User: The target is a bacterial GDP-mannose pyrophosphatase, and the binder is a 64-residue minibinder.

Target sequence: MEPKRPTTLSVSRKYEGDRISLRVDTARFGDGPEFEREIVEHPGSVVLIPITAEGRVLLIRQFRQSAETVLLEAPAGTMEPGENPESTARRELREEIGYSAGKLIPIGGSWVAPGYSTEYSYTYIATELEPDPLPADESEDIVVIEIELGDVHRLIIEGELEDQMTIAALLTAQHVYADYITTRTNQDK

Starting binder: MTFYEEVKDLPEEEFFEKVEEALENAETVDEKADAKEAAQIYLLDEDDDDLADIVEEILEKYRR

In silico complex, binder last:
């Protein structure tokens, strides 16, 4: 049995910014009482797991205004007008860590915060990395950090990884990449 | 033998037909996940830049 879908009765737009907008939907189930949903509209994003030839992952550290702290994150960015997830991924990789990828492997995606946001984020493994920088955004200060894929669980448990999108992307990428390596090992026997 | 290992040597068109067939017929979360992962591993293993669009379309079509 599926959960019921309410009927949207009206939409009121409250704010329109450069990256996000705020709307309030009035809705109801059948003939029930009306309720409001505050919704942040977001164009969507990508999250990248760049893996070097040595099997190490490139992450970034940056200050997050909303969290008021520096976080360790996978490179990520918002889709711009005219972009699709792949083109966003290639641009963000070059802007944030200075590489292009010979391969981008889509490994799914996730709703970032569906309780109030329309943001859906597409996740990619990026391999065959080559230096190919774009100018960094003047509003961003990013430090690149390498980690071992084998350290992901430890970093989560110790609280070094606190960004939910990064955690989900790393765990998914770790699983896919480990199975890939196992397949290559069996192939070479 | 994994699902990927059973189908990886098929010609590309037949490989993706088997992946989509497995996704259509999956009865468990694991069967669905295994089929999606096979497409991802294939893309990691193959030297064909055009495959990413195919894999993305498959993942989107079977997202739920």
């Amino acid at each position: 049995m599926e959960p019921k879908r309410p009927t949207t009765l009206s939409v009121s737009r409250k704010y329109e910014g450069d990256r996000i907008s705020l709307r309030v939907d009035t809705a109801r189930f059948g003939d029930g009482p009306e309720f409001e949903r505050e919704i942040v509209e977001h164009p969507g994003s990508v999250v990248l797991i760049p893996i070097t030839a040595e099997g190490r992952v490139l992450l970034i550290r940056q200050f997050r205004q909303s969290a008021e702290t520096v976080l360790l994150e996978a490179p990520a960015g918002t889709m711009e007008p005219g972009e699709n997830p792949e083109s966003t991924a290639r641009r963000e990789l070059r802007e944030e860590i200075g590489y292009s990828a010979g391969k981008l492997i889509p490994i799914g995606g996730s709703w970032v915060a569906p309780g109030y946001s329309t943001e859906y984020s597409y996740t990619y493994i990026a391999t065959e990395l080559e230096p190919d920088p774009l100018p960094a955004d003047e509003s961003e200060d990013i430090v690149v950090i390498e980690i071992e894929l084998g350290d992901v669980h430890r970093l989560i448990i110790e609280g070094e990884l606190e960004d939910q999108m990064t955690i989900a992307a790393l765990l998914t990428a770790q699983h896919v990449y480990a199975d890939y390596i196992t397949t290559r090992t069996n192939q070479d026997k | 033998m994994t699902f990927y290992e059973e189908v990886k040597d098929l010609p590309e068109e037949e490989f993706f037909e088997k992946v989509e067939e497995a996704l259509e017929n999956a009865e468990t979360v694991d069967e669905k996940a295994d089929a999606k992962e096979a497409a991802q591993i294939y893309l990691l293993d193959e030297d064909d830049d055009d495959l990413a669009d195919i894999v993305e379309e498959i993942l989107e079509k079977y997202r739920r």

What does the site look like?

Advisor: It spans the target's strand from Lys103 to Gly108, neighbouring strand residues including Tyr120 and Tyr122, and helical stretches at Pro85 and from His175 to Gln187. All structures and binding outcomes here are computed predictions, not measurements. The starting binder has no reliably predicted placement.

User: What do the binder mutations E5W and I41K do?

Advisor: This candidate scores below the starting design, which stays. Neither docks convincingly, so contacts cannot explain the difference.

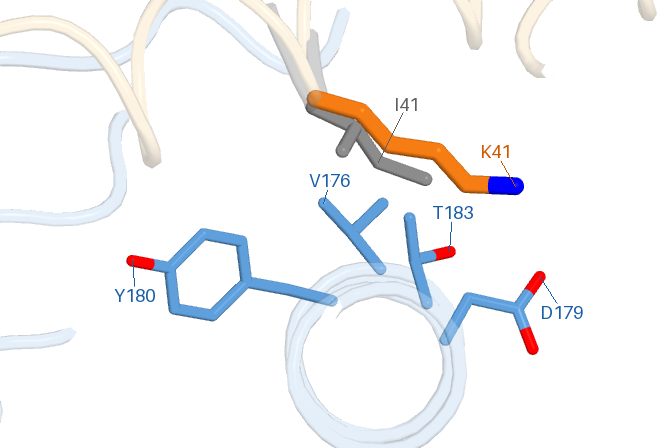
I41K near target Val176, Asp179, Tyr180 and Thr183, with old side chains gray, new ones orange and target residues blue. Throughout, dashed lines are the polar contacts of just the one model drawn; the text counts only contacts that most of the models share.

User: And D47N with D49E?

Advisor: It scores about level with the start and is not kept. These loop mutations remove one negative charge and lengthen another acidic side chain, leaving the placement uncertain.

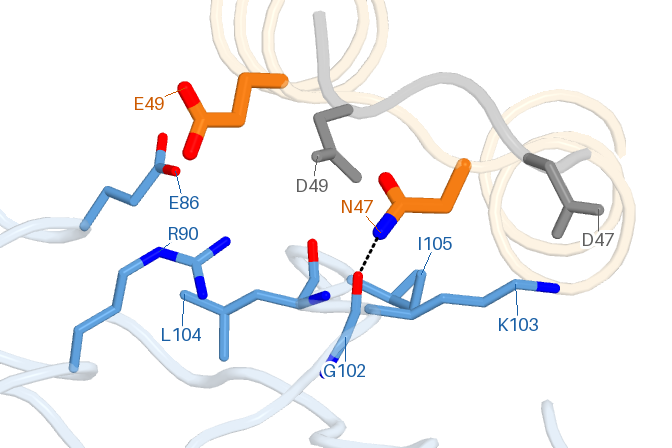
D47N and D49E near target Glu86, Arg90 and Lys103, with the old binder overlaid on the new pose.

User: What about Q40M and I41F?

Advisor: The candidate is a better predicted binder and becomes the best design so far. A defined interface appears. In the binder's third helix, Met40 rests against target Ile105, Ile107 and Val176, and Phe41 against target Asp179 and Tyr180. Replacing a polar amide with methionine plausibly suits that greasy patch, while phenylalanine offers a broad aromatic face. Their separate contributions are unknown.

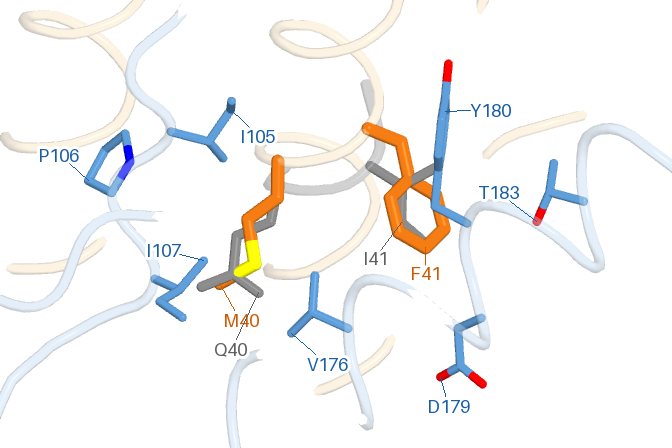
Q40M and I41F beside target Ile105, Ile107, Val176, Asp179 and Tyr180.

User: On that design, how does K8M fare?

Advisor: It scores about the same and is left out. Lysine and methionine both lie against target Gln187 from this loop position, suggesting the charge matters little. Binder Asp47 gains a salt bridge to target Lys103, with no evident net benefit.

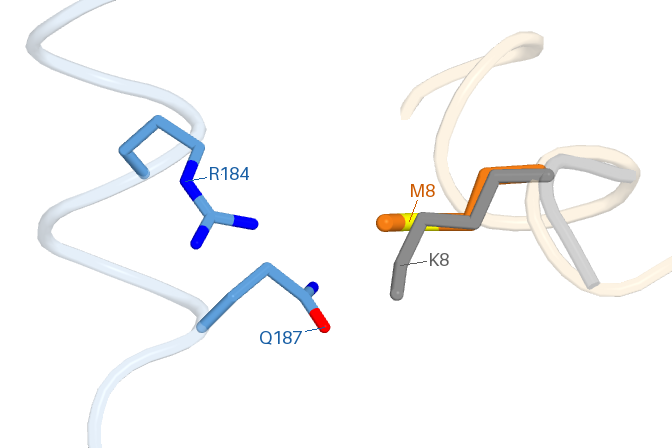
K8M beside target Arg184 and Gln187.

User: What happens with D34E and M40R?

Advisor: The candidate scores far below the best design so far, and its placement becomes uncertain. Binder Asp34 has no consistent target contact, whereas Met40 covers the hydrophobic patch. Putting charged arginine there is the likelier cause, though the pairing prevents proof.

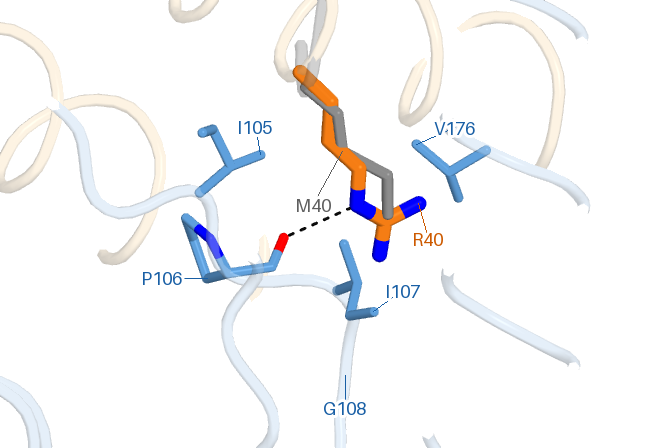
M40R near target Ile105, Ile107 and Val176.

User: How about E5Q and E46P?

Advisor: They make a poorer predicted binder with no dependable docking. Binder Glu5, in the first helix, only grazes target Thr183 and Asn186, but loop residue Glu46 hydrogen-bonds to target Lys103 through its backbone. Proline restricts the backbone and lacks an amide hydrogen, so it may disturb that arrangement.

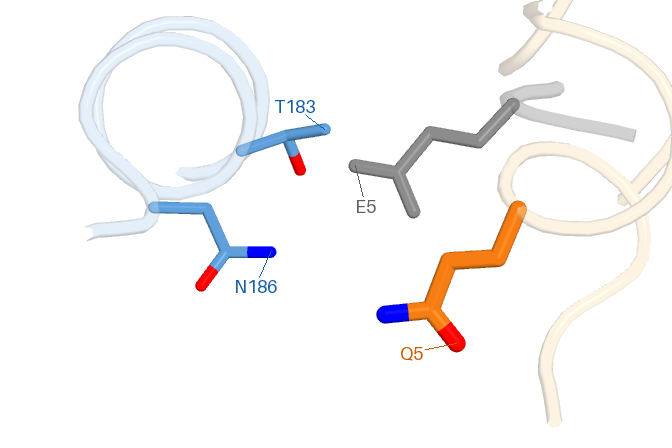
E5Q near target Thr183 and Asn186.

User: And D45E with L59V?

Advisor: This candidate scores below the best design so far, without a settled placement. Binder Asp45, ending the third helix, lies against target Tyr180, hydrogen-bonds to it and forms a salt bridge with target Arg184. Binder Leu59, in the fourth helix, contacts target Pro106 and Ile107. Glutamate may overreach, or valine may fall short.

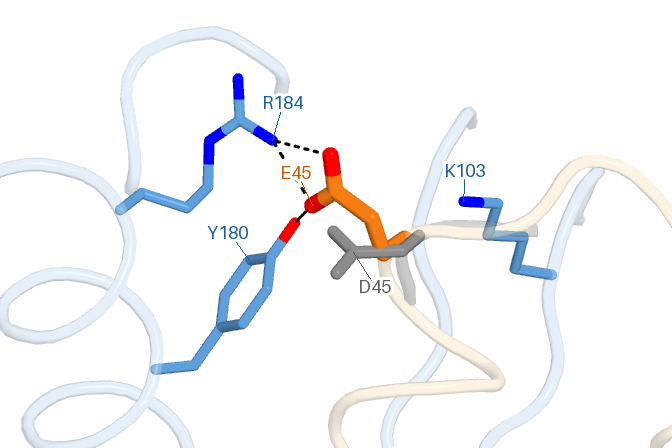
D45E near target Lys103, Tyr180 and Arg184.

User: What do M40Y and L43M give?

Advisor: A poorer predicted binder, whose position is unclear. Tyrosine may be too bulky for the patch that binder Met40 fills. Methionine, meanwhile, replaces the branched binder Leu43, which contacts target Ile105 and Pro106 and makes a backbone hydrogen bond to target Lys103. Either could be responsible.

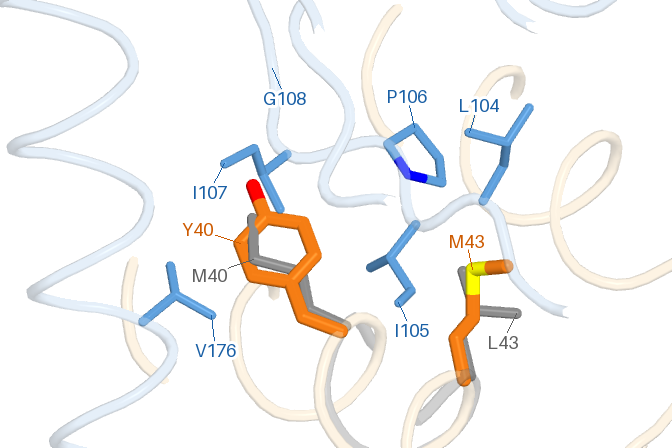
M40Y and L43M near target Ile105, Pro106, Ile107 and Val176.

User: What about L43D and L44S?

Advisor: The pair scores far below the best design so far and leaves no trustworthy interface. Both binder leucines touch target Ile105 and bond to target Lys103 through their backbones, and Leu44 also reaches target Tyr180. Small polar replacements probably remove the hydrophobic cover that holds this helix in place.

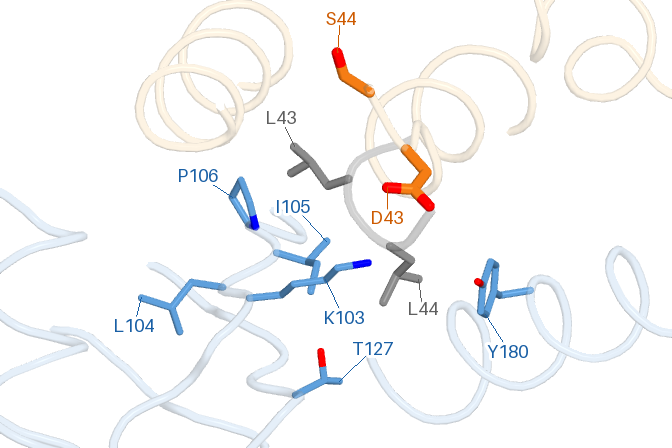
L43D and L44S overlaid on the earlier pose, near target Lys103, Ile105, Pro106 and Tyr180.

User: And D45H with E46A?

Advisor: Predicted binding is poorer, and the docking is unresolved. Histidine cannot reproduce binder Asp45's salt bridge to target Arg184. Alanine could in principle keep binder Glu46's backbone bond, so the histidine is more suspect, although both mutations remove negative charge.

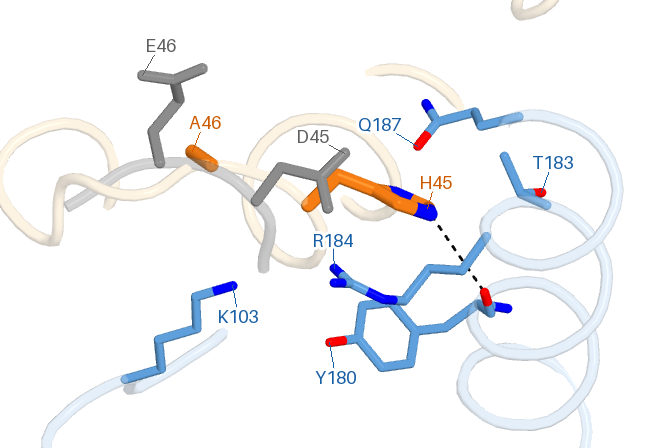
D45H and E46A near target Lys103, Tyr180 and Arg184.

User: What does D53E do?

Advisor: It scores roughly level and is not adopted. Binder Asp53, in the fourth helix, sits near the similarly charged target Glu86. Glutamate keeps that charge and only brushes the same residue.

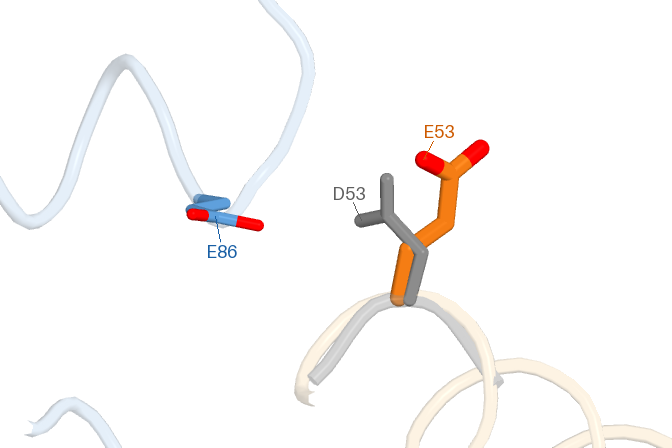
D53E beside target Glu86.

User: How do D53S and E56F fare?

Advisor: This candidate scores far above the best design so far and replaces it. Binder Glu56 touches target Pro106 and hydrogen-bonds to target Tyr124. Phe56 gives up that bond but nestles among target Pro85, Pro106 and Tyr122, whose rings suit an aromatic partner. Ser53 removes a negative charge near target Glu86, and the binder's Asp47 gains a salt bridge to target Lys103. Better packing and less repulsion may both contribute.

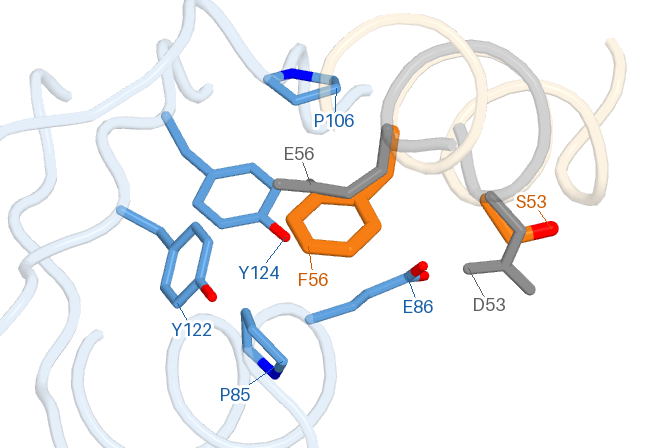
D53S and E56F beside target Pro85, Glu86, Pro106, Tyr122 and Tyr124.

User: From there, what about D45N and R63P?

Advisor: The result is a far poorer predicted binder with no reliable placement. Asparagine lacks the charge that binder Asp45 pairs with target Arg184. Proline removes the side chain of binder Arg63, near the chain's end, which lies against target Tyr120 and hydrogen-bonds to it. Either loss could matter.

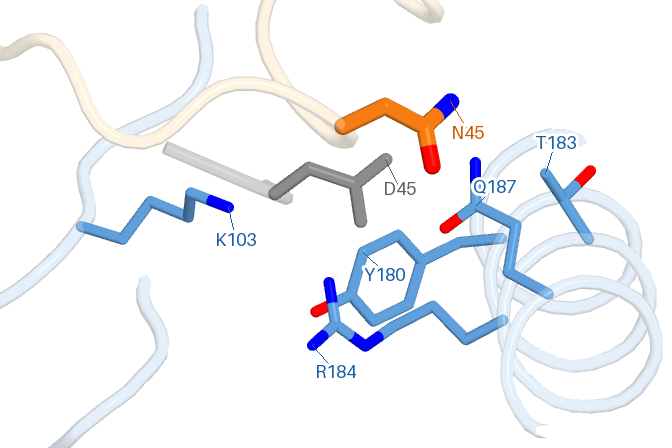
D45N near target Lys103, Tyr180 and Arg184.

User: And L44S with A52V?

Advisor: It scores far below the best design so far, and the docking becomes doubtful. Serine again removes binder Leu44's bulk from target Ile105 and Tyr180. Binder Ala52 only skims target Glu86, Leu104 and Pro106, though valine might crowd them. Both candidates with Ser44 fall steeply, which implicates it without isolating it.

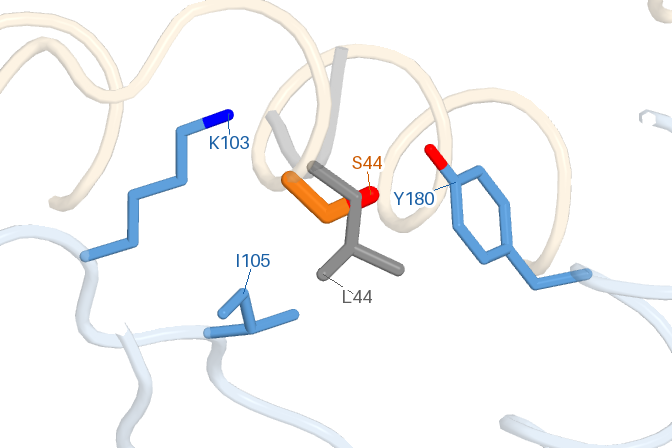
L44S overlaid on the earlier pose, near target Lys103, Ile105 and Tyr180.

User: What happens with F41Q and L59Y?

Advisor: They give a far poorer predicted binder. Binder Gln41 keeps no consistent contact where phenylalanine meets target Asp179 and Tyr180. Binder Tyr59 touches target Ile107 and Gly108 instead of leucine's Pro106 and Ile107. Binder Glu60 gains packing and a hydrogen bond with target Tyr122, but binder Tyr4, Lys8 and Glu37 lose their contacts with target Thr183, Gln187 and Asp179. The binder seems to tilt away from that target helix.

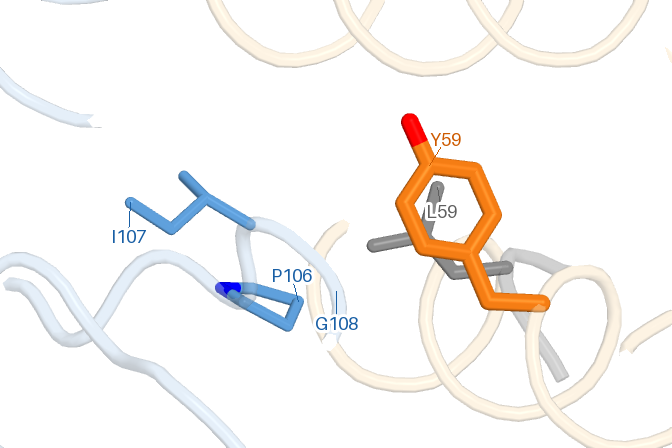
L59Y beside target Pro106, Ile107 and Gly108.

User: How about F56L and E60D?

Advisor: This candidate scores below the best design so far. Binder Leu56 reaches the same target residues as phenylalanine, perhaps covering them less fully. Shortening binder Glu60 ends its faint contact with target Tyr122, and binder Asp47 loses its salt bridge. The contacts do not single out a cause.

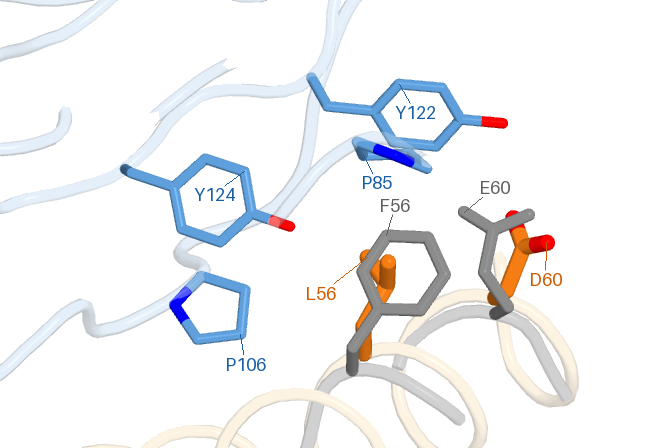
F56L and E60D near target Pro85, Pro106, Tyr122 and Tyr124.

User: And L43V?

Advisor: It is a better predicted binder and is kept. In the preceding design, binder Leu43 touches target Ile105 and Pro106 but no longer shows its backbone bond to target Lys103. Val43 restores that bond and keeps the Ile105 contact while giving up Pro106. A smaller, still hydrophobic side chain may let the backbone settle closer.

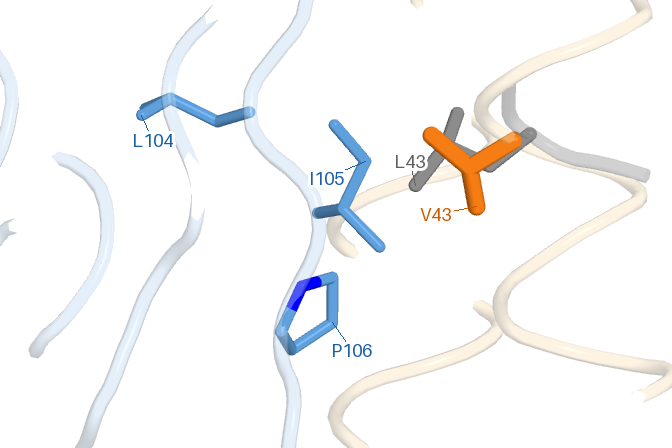
L43V beside target Leu104, Ile105 and Pro106.

User: Which design is best overall?

Advisor: The one carrying Q40M, I41F, L43V, D53S and E56F. It scores far above the start and has a confidently predicted interface.

Final binder: MTFYEEVKDLPEEEFFEKVEEALENAETVDEKADAKEAAMFYVLDEDDDDLASIVFEILEKYRR

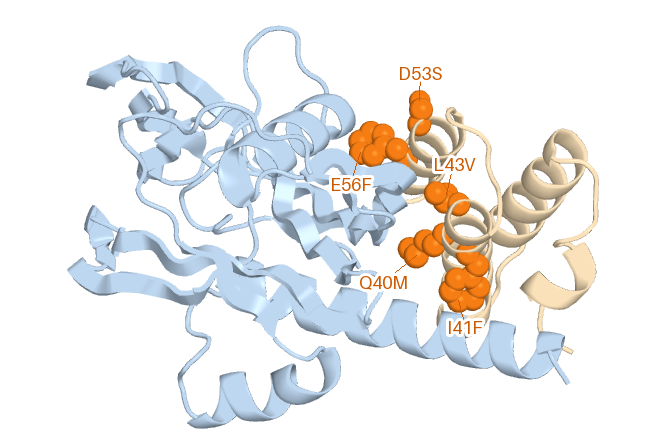
The final complex, with the target pale blue, the binder pale orange and side chains that differ from the start as orange spheres.

User: What does this target want from a binder?

Advisor: The predictions favor two hydrophobic groups. Binder Met40, Phe41, Val43 and Leu44 cover target Ile105, Ile107, Val176 and Tyr180, with a compact side chain preferred at 43. Binder Val55, aromatic Phe56 and Leu59 gather around target Pro106.

Polar contacts border these groups. The backbones of binder residues 43, 44 and 46 bond to target Lys103, and binder Asp47 pairs with its charge. Binder Asp45 engages target Tyr180 and Arg184, while binder Arg63 meets target Tyr120.

The predictions argue against charged or polar residues in the hydrophobic groups, tyrosine at binder positions 40 or 59, proline at 46 or 63, and replacing Asp45. They also lean toward a neutral residue at binder position 53, beside target Glu86. Most of this evidence comes from paired mutations, so individual preferences remain tentative.